Interviewer: The target is a DUF3846 domain-containing protein from Streptomyces: MPATNLALVIRPDASFDVIDWPEEMRSTLYTLYTALRCDHVDVVDVSPELSMWLDGSGITIGVPIDVPATKLYAVANGRAHQFYYGTVVITGGVDRHGDTIGLTREQCEMVLGMIGIEIPEIPHQHTK

The starting minibinder is: NSARPVPNFEEAVRKIREAVSSPDPSAGVEKLIEYFRSEGLEPGEMIAMVIMYRSRYGDEDADILLIYLYRRLKQ

A model of the two together, with the target as the first chain:
């Protein structure tokens, strides 16, 4: 059985990091706070197998759109109602206990493929 | 909030379809950018809008539009 011990950090500039997803549930929230640099998170269900975690603060002034994250949601669902802003973390879905699981290596490669080869460099944003 | 609703998606679809159908892709992209700017969209949001259109409607001609849009927005 492939290990579900990874998560993906995806940023508006299209940079990414593969990080460890901890086995202990208490550590998962700290992992998210650290990766997102926030005190509160929201989650969006991308598909039954993928969750997307975002800063839940509601602060968007000066926060760039995350085109890779917005694309991932649109590709996975075929419905796109929202722009997503700032850094996101992609994890697996939930297990039978409701706990968020990580990604396998194969899932990381799939997600990066969906966003990496079709996401060009984001143009410089001007201040409003 | 890390997410915002897209503004006026149905009108955006119509404008994107006009651009996709343009016999001059560069002119089509310019008109589309003018529309998106009138809606207050930033360049990244313009790109995301066309990506959402492509994904929703399966319109493969939007891939060509995206190439022209990226080129124009990169300067």
């Amino acid at each position: 059985m492939p290990a579900t011990n990874l998560a993906l950090v995806i940023r508006p500039d299209a940079s990414f990091d593969v990080i460890d997803w901890p086995e202990e549930m208490r550590s998962t929230l700290y992992t998210l706070y650290t990766a997102l640099r926030c005190d509160h998170v929201d989650v969006v269900d991308v598909s039954p197998e993928l969750s997307m975690w975002l800063d839940g603060s509601g602060i968007t002034i000066g926060v760039p759109i995350d085109v890779p994250a917005t694309k991932l949601y649109a590709v996975a669902n075929g419905r796109a109602h929202q722009f997503y802003y700032g850094t996101v973390v992609i994890t697996g879905g939930v297990d039978r206990h409701g706990d968020t699981i990580g990604l396998t290596r194969e899932q990381c490669e799939m997600v990066l493929g969906m966003i990496g080869i079709e996401i060009p460099e984001i143009p410089h944003q001007h201040t409003k | 909030n890390s997410a915002r609703p897209v503004p006026n998606f149905e009108e955006a679809v119509r404008k994107i379809r006009e651009a996709v159908s343009s016999p001059d892709p560069s002119a089509g992209v310019e008109k589309l950018i003018e529309y998106f700017r009138s809606e207050g969209l930033e360049p990244g949001e313009m790109i995301a809008m066309v990506i959402m259109y492509r994904s929703r409607y399966g319109d493969e001609d939007a891939d060509i539009l995206l190439i022209y849009l990226y080129r124009r927005l990169k300067q």

All structures here are computed, as is every judgment that a swap strengthens, weakens or preserves binding; nothing is measured.

Does binding rise after the binder swaps L41→S and I47→Y?

Designer: No, predicted binding falls sharply. The binder's loop residue L41 grazes target F83, and I47, in helix 3, grazes target V67 and P123. The variant has no reliable bound structure. Losing a greasy side chain or adding a bulky ring could be responsible. The starting design remains our reference, the best so far.

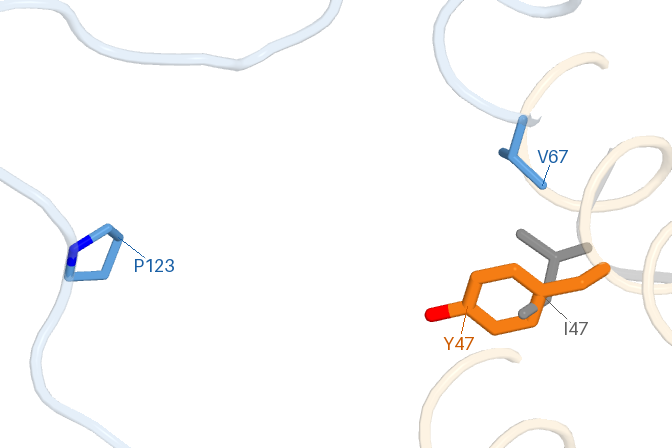
I47→Y beside target V67 and P123, with the old side chain gray, the new one orange and target residues blue. Here and below, any dashes link polar atoms that lie close in one sampled model; the text counts only contacts that most of the models share.

Interviewer: Does S2→N disrupt the binder's association with the target?

Designer: No, predicted association is strongly promoted. Serine in this N-terminal loop hydrogen-bonds to the backbones of target D55 and Y85. Asparagine holds both through its backbone, rests against target D55, G58 and T60, and adds hydrogen bonds to S57 and the backbones of G58 and I59. Its longer amide seems to suit that loop. Binder N1 also gains a hydrogen bond to target D42. This becomes the reference.

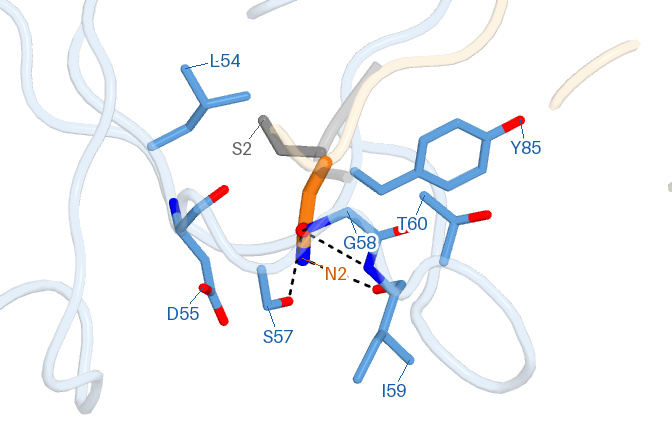
S2→N with target D55, S57, G58, I59, T60 and Y85.

Interviewer: Is binding worse or better with E45→G?

Designer: Far worse, by prediction. From binder helix 3, E45 lies against target I65 and F83 and hydrogen-bonds to Y85. Glycine loses that bond and most of the packing, and its flexibility may also loosen the helix.

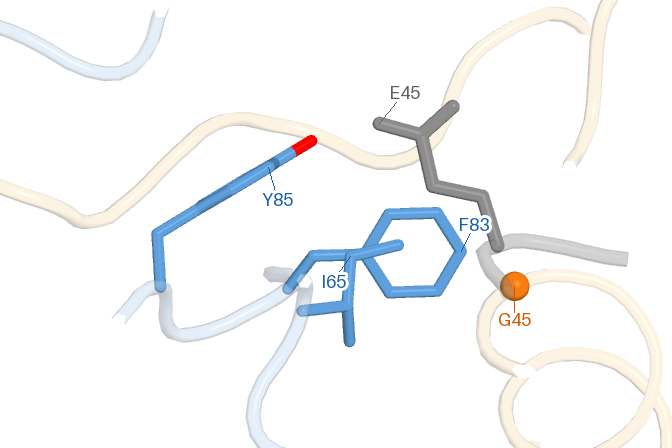
E45→G with target I65, F83 and Y85.

Interviewer: Is the N2→M variant an upgrade or a downgrade?

Designer: A predicted downgrade. Methionine keeps the backbone bonds to target D55 and Y85 and reaches L54 and V63, but drops the hydrogen bonds to S57, G58 and I59. Binder N1 also loses its bond to target D42. Extra nonpolar contact apparently cannot replace that polar network.

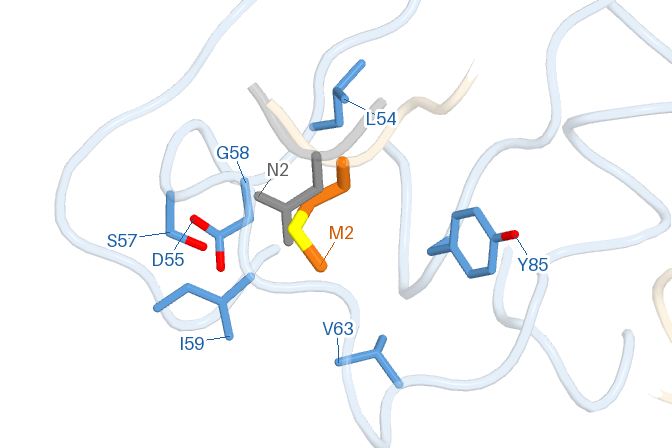
N2→M with target L54, D55, S57, G58, I59 and V63.

Interviewer: What verdict would you give F9→Y with M52→L?

Designer: Unfavourable; computed binding goes down. In binder helix 1, position 9 goes from no steady partner to touching target R79. In helix 3, M52 meets target T70, A74 and F83, whereas leucine meets T70 and K71. The shorter, branched chain may be unable to reach F83, though neither swap is tested alone.

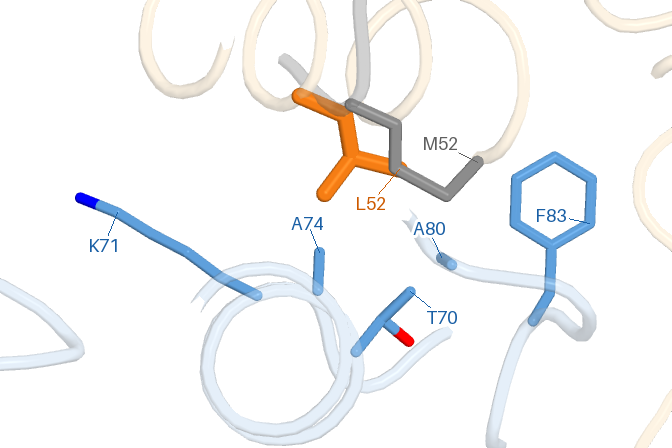
M52→L with target T70, K71, A74, A80 and F83.

Interviewer: Does binding rise after P5→N and E45→D?

Designer: No, it is predicted to fall steeply, with no dependable placement of the binder. P5, in the binder's strand, only brushes target H81 and Q82. Aspartate keeps E45's charge but is one carbon shorter, so it may miss target Y85. Losing proline's rigidity could also matter.

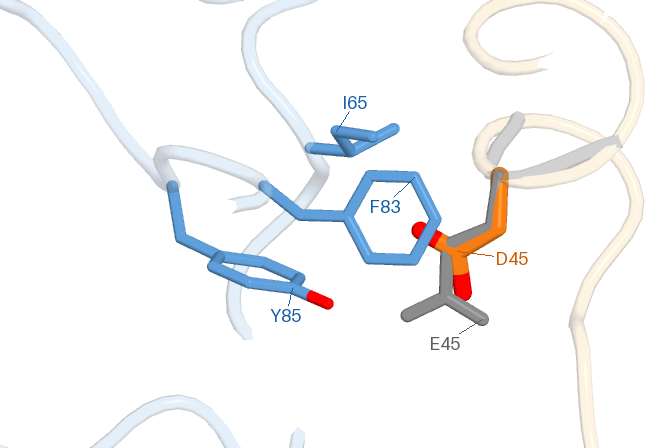
E45→D laid onto the reference pose, with target I65, F83 and Y85.

Interviewer: Do N2→G and F36→L disrupt association?

Designer: Yes, severely in the prediction, which finds no convincing complex. Glycine removes the side chain that fits against the target's D55 to T60 loop. F36, in binder helix 2, has no lasting target contact, so any effect there might come through the binder's fold.

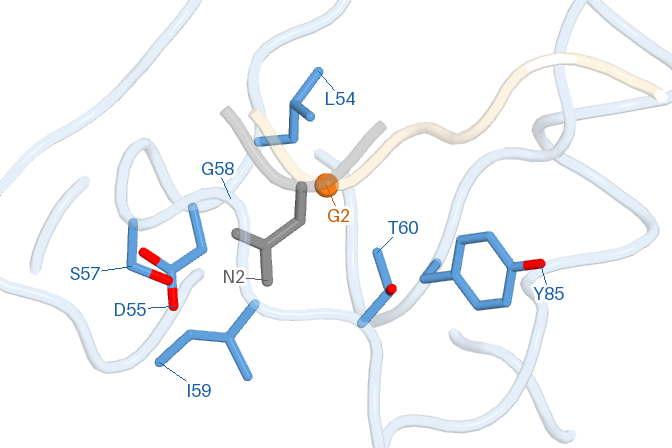
N2→G with target D55, S57, G58, I59 and T60.

Interviewer: Is binding worse or better with N1→H?

Designer: Worse, as modelled. At the binder's tip, N1 hydrogen-bonds to target D42 and nestles against L54 and G56. Histidine bonds to D42 through its backbone instead, and trades target G56 for V44. The small amide seems to fit better than the ring.

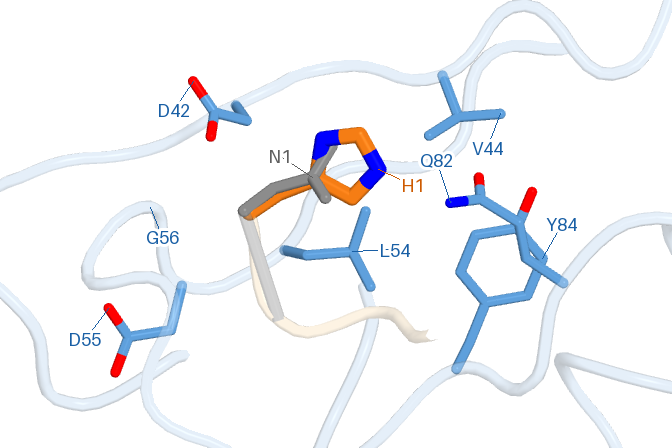
N1→H with target D42, V44, L54 and G56.

Interviewer: Is N1→D with M49→Y an upgrade or a downgrade?

Designer: A large predicted downgrade, without a trustworthy bound arrangement. Aspartate puts a negative charge where N1 bonds to the target's acidic D42, so repulsion is plausible. But M49, in binder helix 3, skims target F83, and a tyrosine there might crowd it.

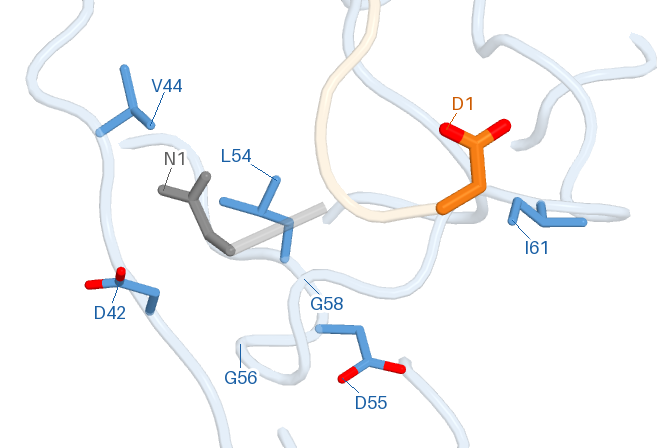
N1→D laid onto the reference pose, with target D42, L54, D55 and G56.

Interviewer: What is your verdict on L41→V with S55→T?

Designer: Very unfavourable; expected binding drops a long way. In the reference, binder L41 leans on target F83, a contact the shorter valine loses. In helix 3, S55 lightly touches target A74 and V75, and threonine settles against V75. The bond from binder N1 to target D42 also disappears. The losses may outweigh that small gain.

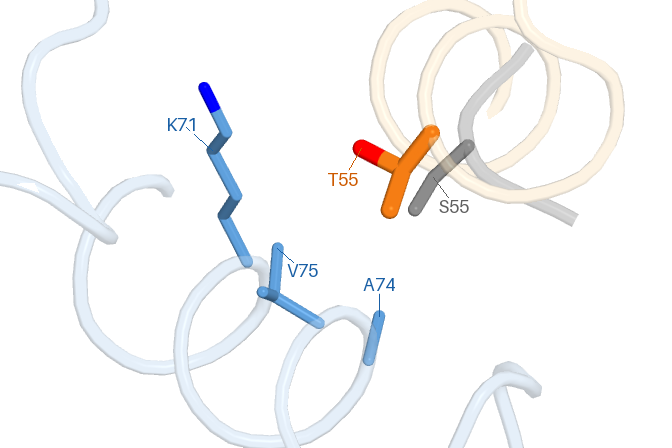
S55→T with target K71, A74 and V75.

Interviewer: Does binding rise after E45→W?

Designer: No, computed binding falls heavily, and no clear docking emerges. Tryptophan is probably too bulky for glutamate's place by target I65 and F83, and it lacks the carboxylate to accept a hydrogen bond from Y85.

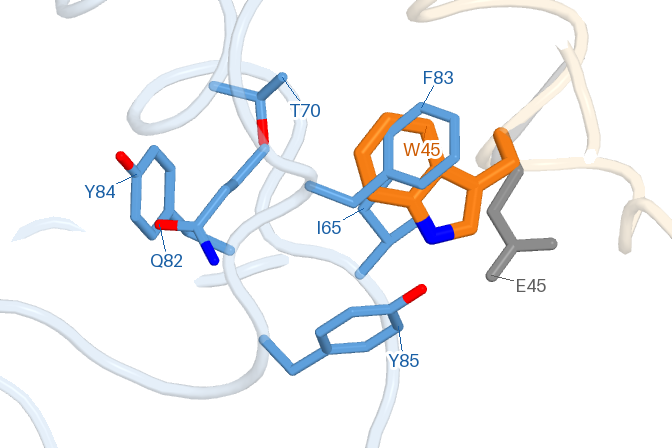
E45→W laid onto the reference pose, with target I65, F83 and Y85.

Interviewer: Do N1→H and E45→L disrupt association?

Designer: Yes, predicted association is badly disrupted, leaving the binder's position uncertain. Histidine alone already costs something near target D42. Leucine could offer target I65 and F83 a greasy surface, but cannot hydrogen-bond to Y85, which probably adds to the damage.

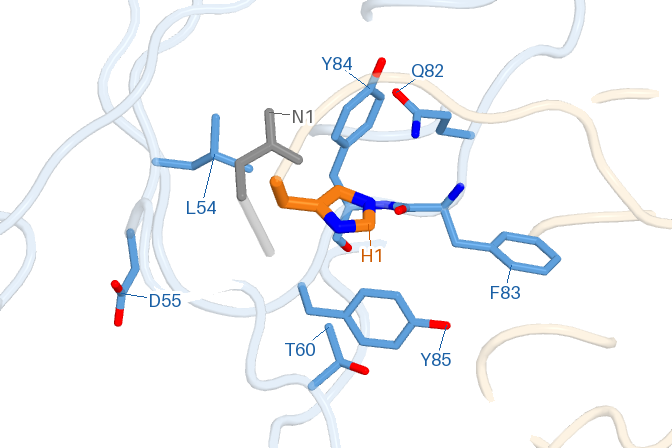
N1→H laid onto the reference pose, with target L54, D55, T60 and Q82 through Y85.

Interviewer: Is binding worse or better with P7→A and F9→R?

Designer: Much worse in the prediction, with no settled complex. The binder's loop residue P7 just reaches target F83, and F9 has no steady target partner, so contacts explain little. Proline's stiffness or phenylalanine's packing may help position the binder's N-terminal segment.

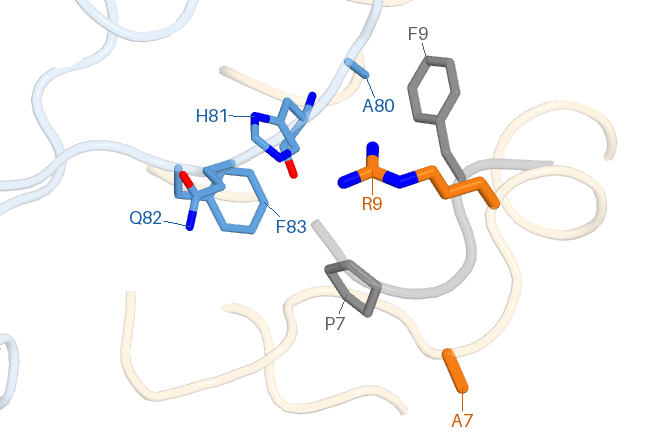
P7→A and F9→R laid onto the reference pose, with target A80, H81, Q82 and F83.

Interviewer: Is R56→Q with K74→Y an upgrade or a downgrade?

Designer: A large predicted upgrade. In binder helix 3, R56 hydrogen-bonds to the backbone of target G78; glutamine bonds to that of A80 instead. Binder R4 also gains a hydrogen bond to target T60. Position 74, in binder helix 4, has no steady target contact before or after. Removing positive charge near target R79 may help, but the credit cannot be divided. Both swaps enter the reference.

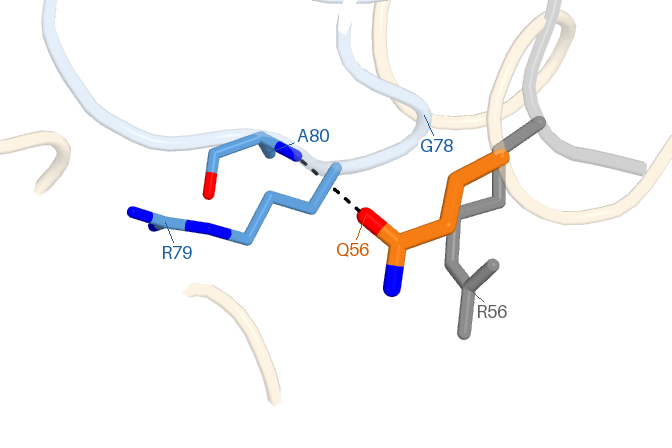
R56→Q with target G78, R79 and A80.

Interviewer: What verdict would you give the binder swap G58→D?

Designer: Neutral; predicted binding is about flat. Neither residue in this binder loop engages the target, which may explain the tolerance. Binder Y70 and Y74 pick up contact with target P123, while Q56 loses its bond to target A80. The reference stays as it is.

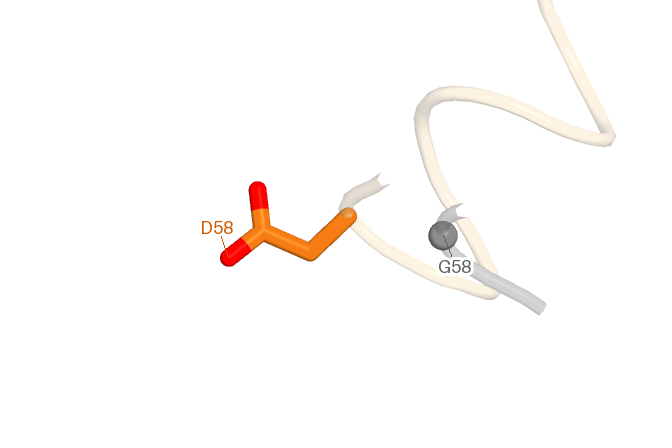
G58→D in the binder, with no target residue close enough to draw.

Interviewer: Does binding rise after N2→S and Y68→F?

Designer: No, it is predicted to fall. Serine retains bonds to the backbones of target D55, I59 and Y85, but loses those to S57 and G58. Binder N1 now holds target D42 through its backbone instead. Position 68, in binder helix 4, has no stable target contact either way. The earlier comparison of serine and asparagine makes position 2 the likelier cause.

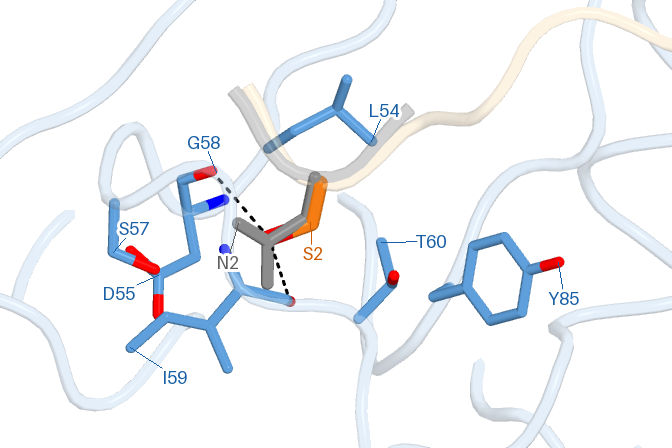
N2→S with target D55, S57, G58, I59 and Y85.

Interviewer: Do F9→Y and I51→T disrupt association?

Designer: Yes, modelled association weakens. Either ring at binder position 9 rests on target A80. In helix 3, I51 lies against target K71; threonine keeps that contact and adds V67, while binder Q56 loses its bond to target A80. A polar hydroxyl may suit the lysine's hydrocarbon stem less well, although the swaps are not separated.

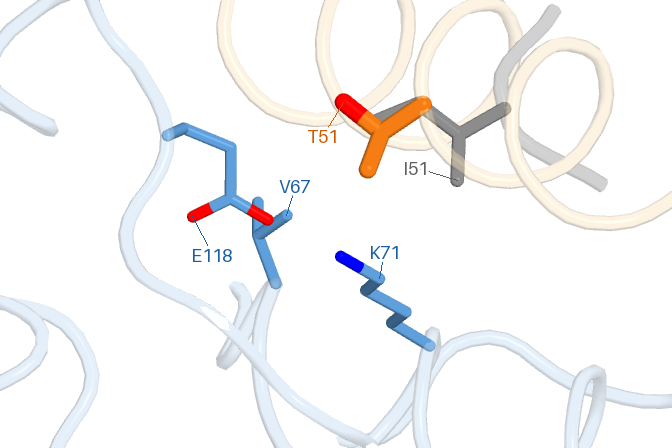
I51→T with target V67, K71 and E118.

Interviewer: Is binding worse or better with F9→Y and S55→V?

Designer: Better, by prediction. The ring at binder position 9 shifts from target A80 to R79. In the reference, binder S55 hydrogen-bonds to the backbones of target A74 and V75; valine instead sits against both nonpolar residues. The gain comes despite binder L41 leaving target F83, M52 leaving target T70, and Q56 losing its bond to target A80. A hydrophobic match at 55 is a plausible reason, but neither swap is isolated. Both join the reference.

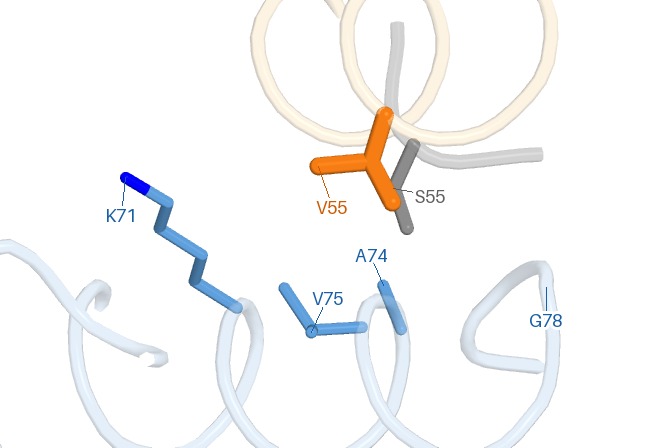
S55→V with target K71, A74, V75 and G78.

Interviewer: Which design is best overall?

Designer: This reference, carrying S2→N, F9→Y, S55→V, R56→Q and K74→Y. It is predicted to bind far better than the start, with a confidently modelled interface. Its sequence is: NNARPVPNYEEAVRKIREAVSSPDPSAGVEKLIEYFRSEGLEPGEMIAMVIMYRVQYGDEDADILLIYLYRRLYQ

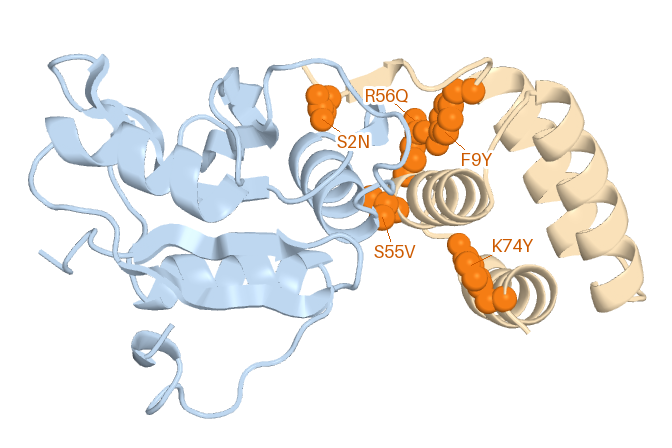
The whole final complex, with the target pale blue, the binder pale orange and side chains that differ from the start as orange spheres.

Interviewer: What does this target want from a binder?

Designer: The predictions favour an extended N-terminal segment whose residues 2, 4 and 6 pair backbone to backbone with target D55, Y85, F83 and H81. They prefer asparagine at binder position 1, facing target D42, and at position 2, bonding into the target's S57 to I59 loop. Binder V6, P7, A48 and M52 surround target F83 with nonpolar surface, while glutamate at 45 supplies both packing and a hydrogen bond to target Y85.

With less certainty, since the evidence comes from paired swaps, they favour hydrophobic binder residues at 51 and 55 against target K71, A74 and V75, and uncharged Y9 and Q56 beside target R79. They argue against replacing binder E45, putting histidine at position 1, or trading the amide at 2 for something smaller or greasier. An acid facing target D42 and a shorter side chain at binder position 41 also look risky, though neither appears alone.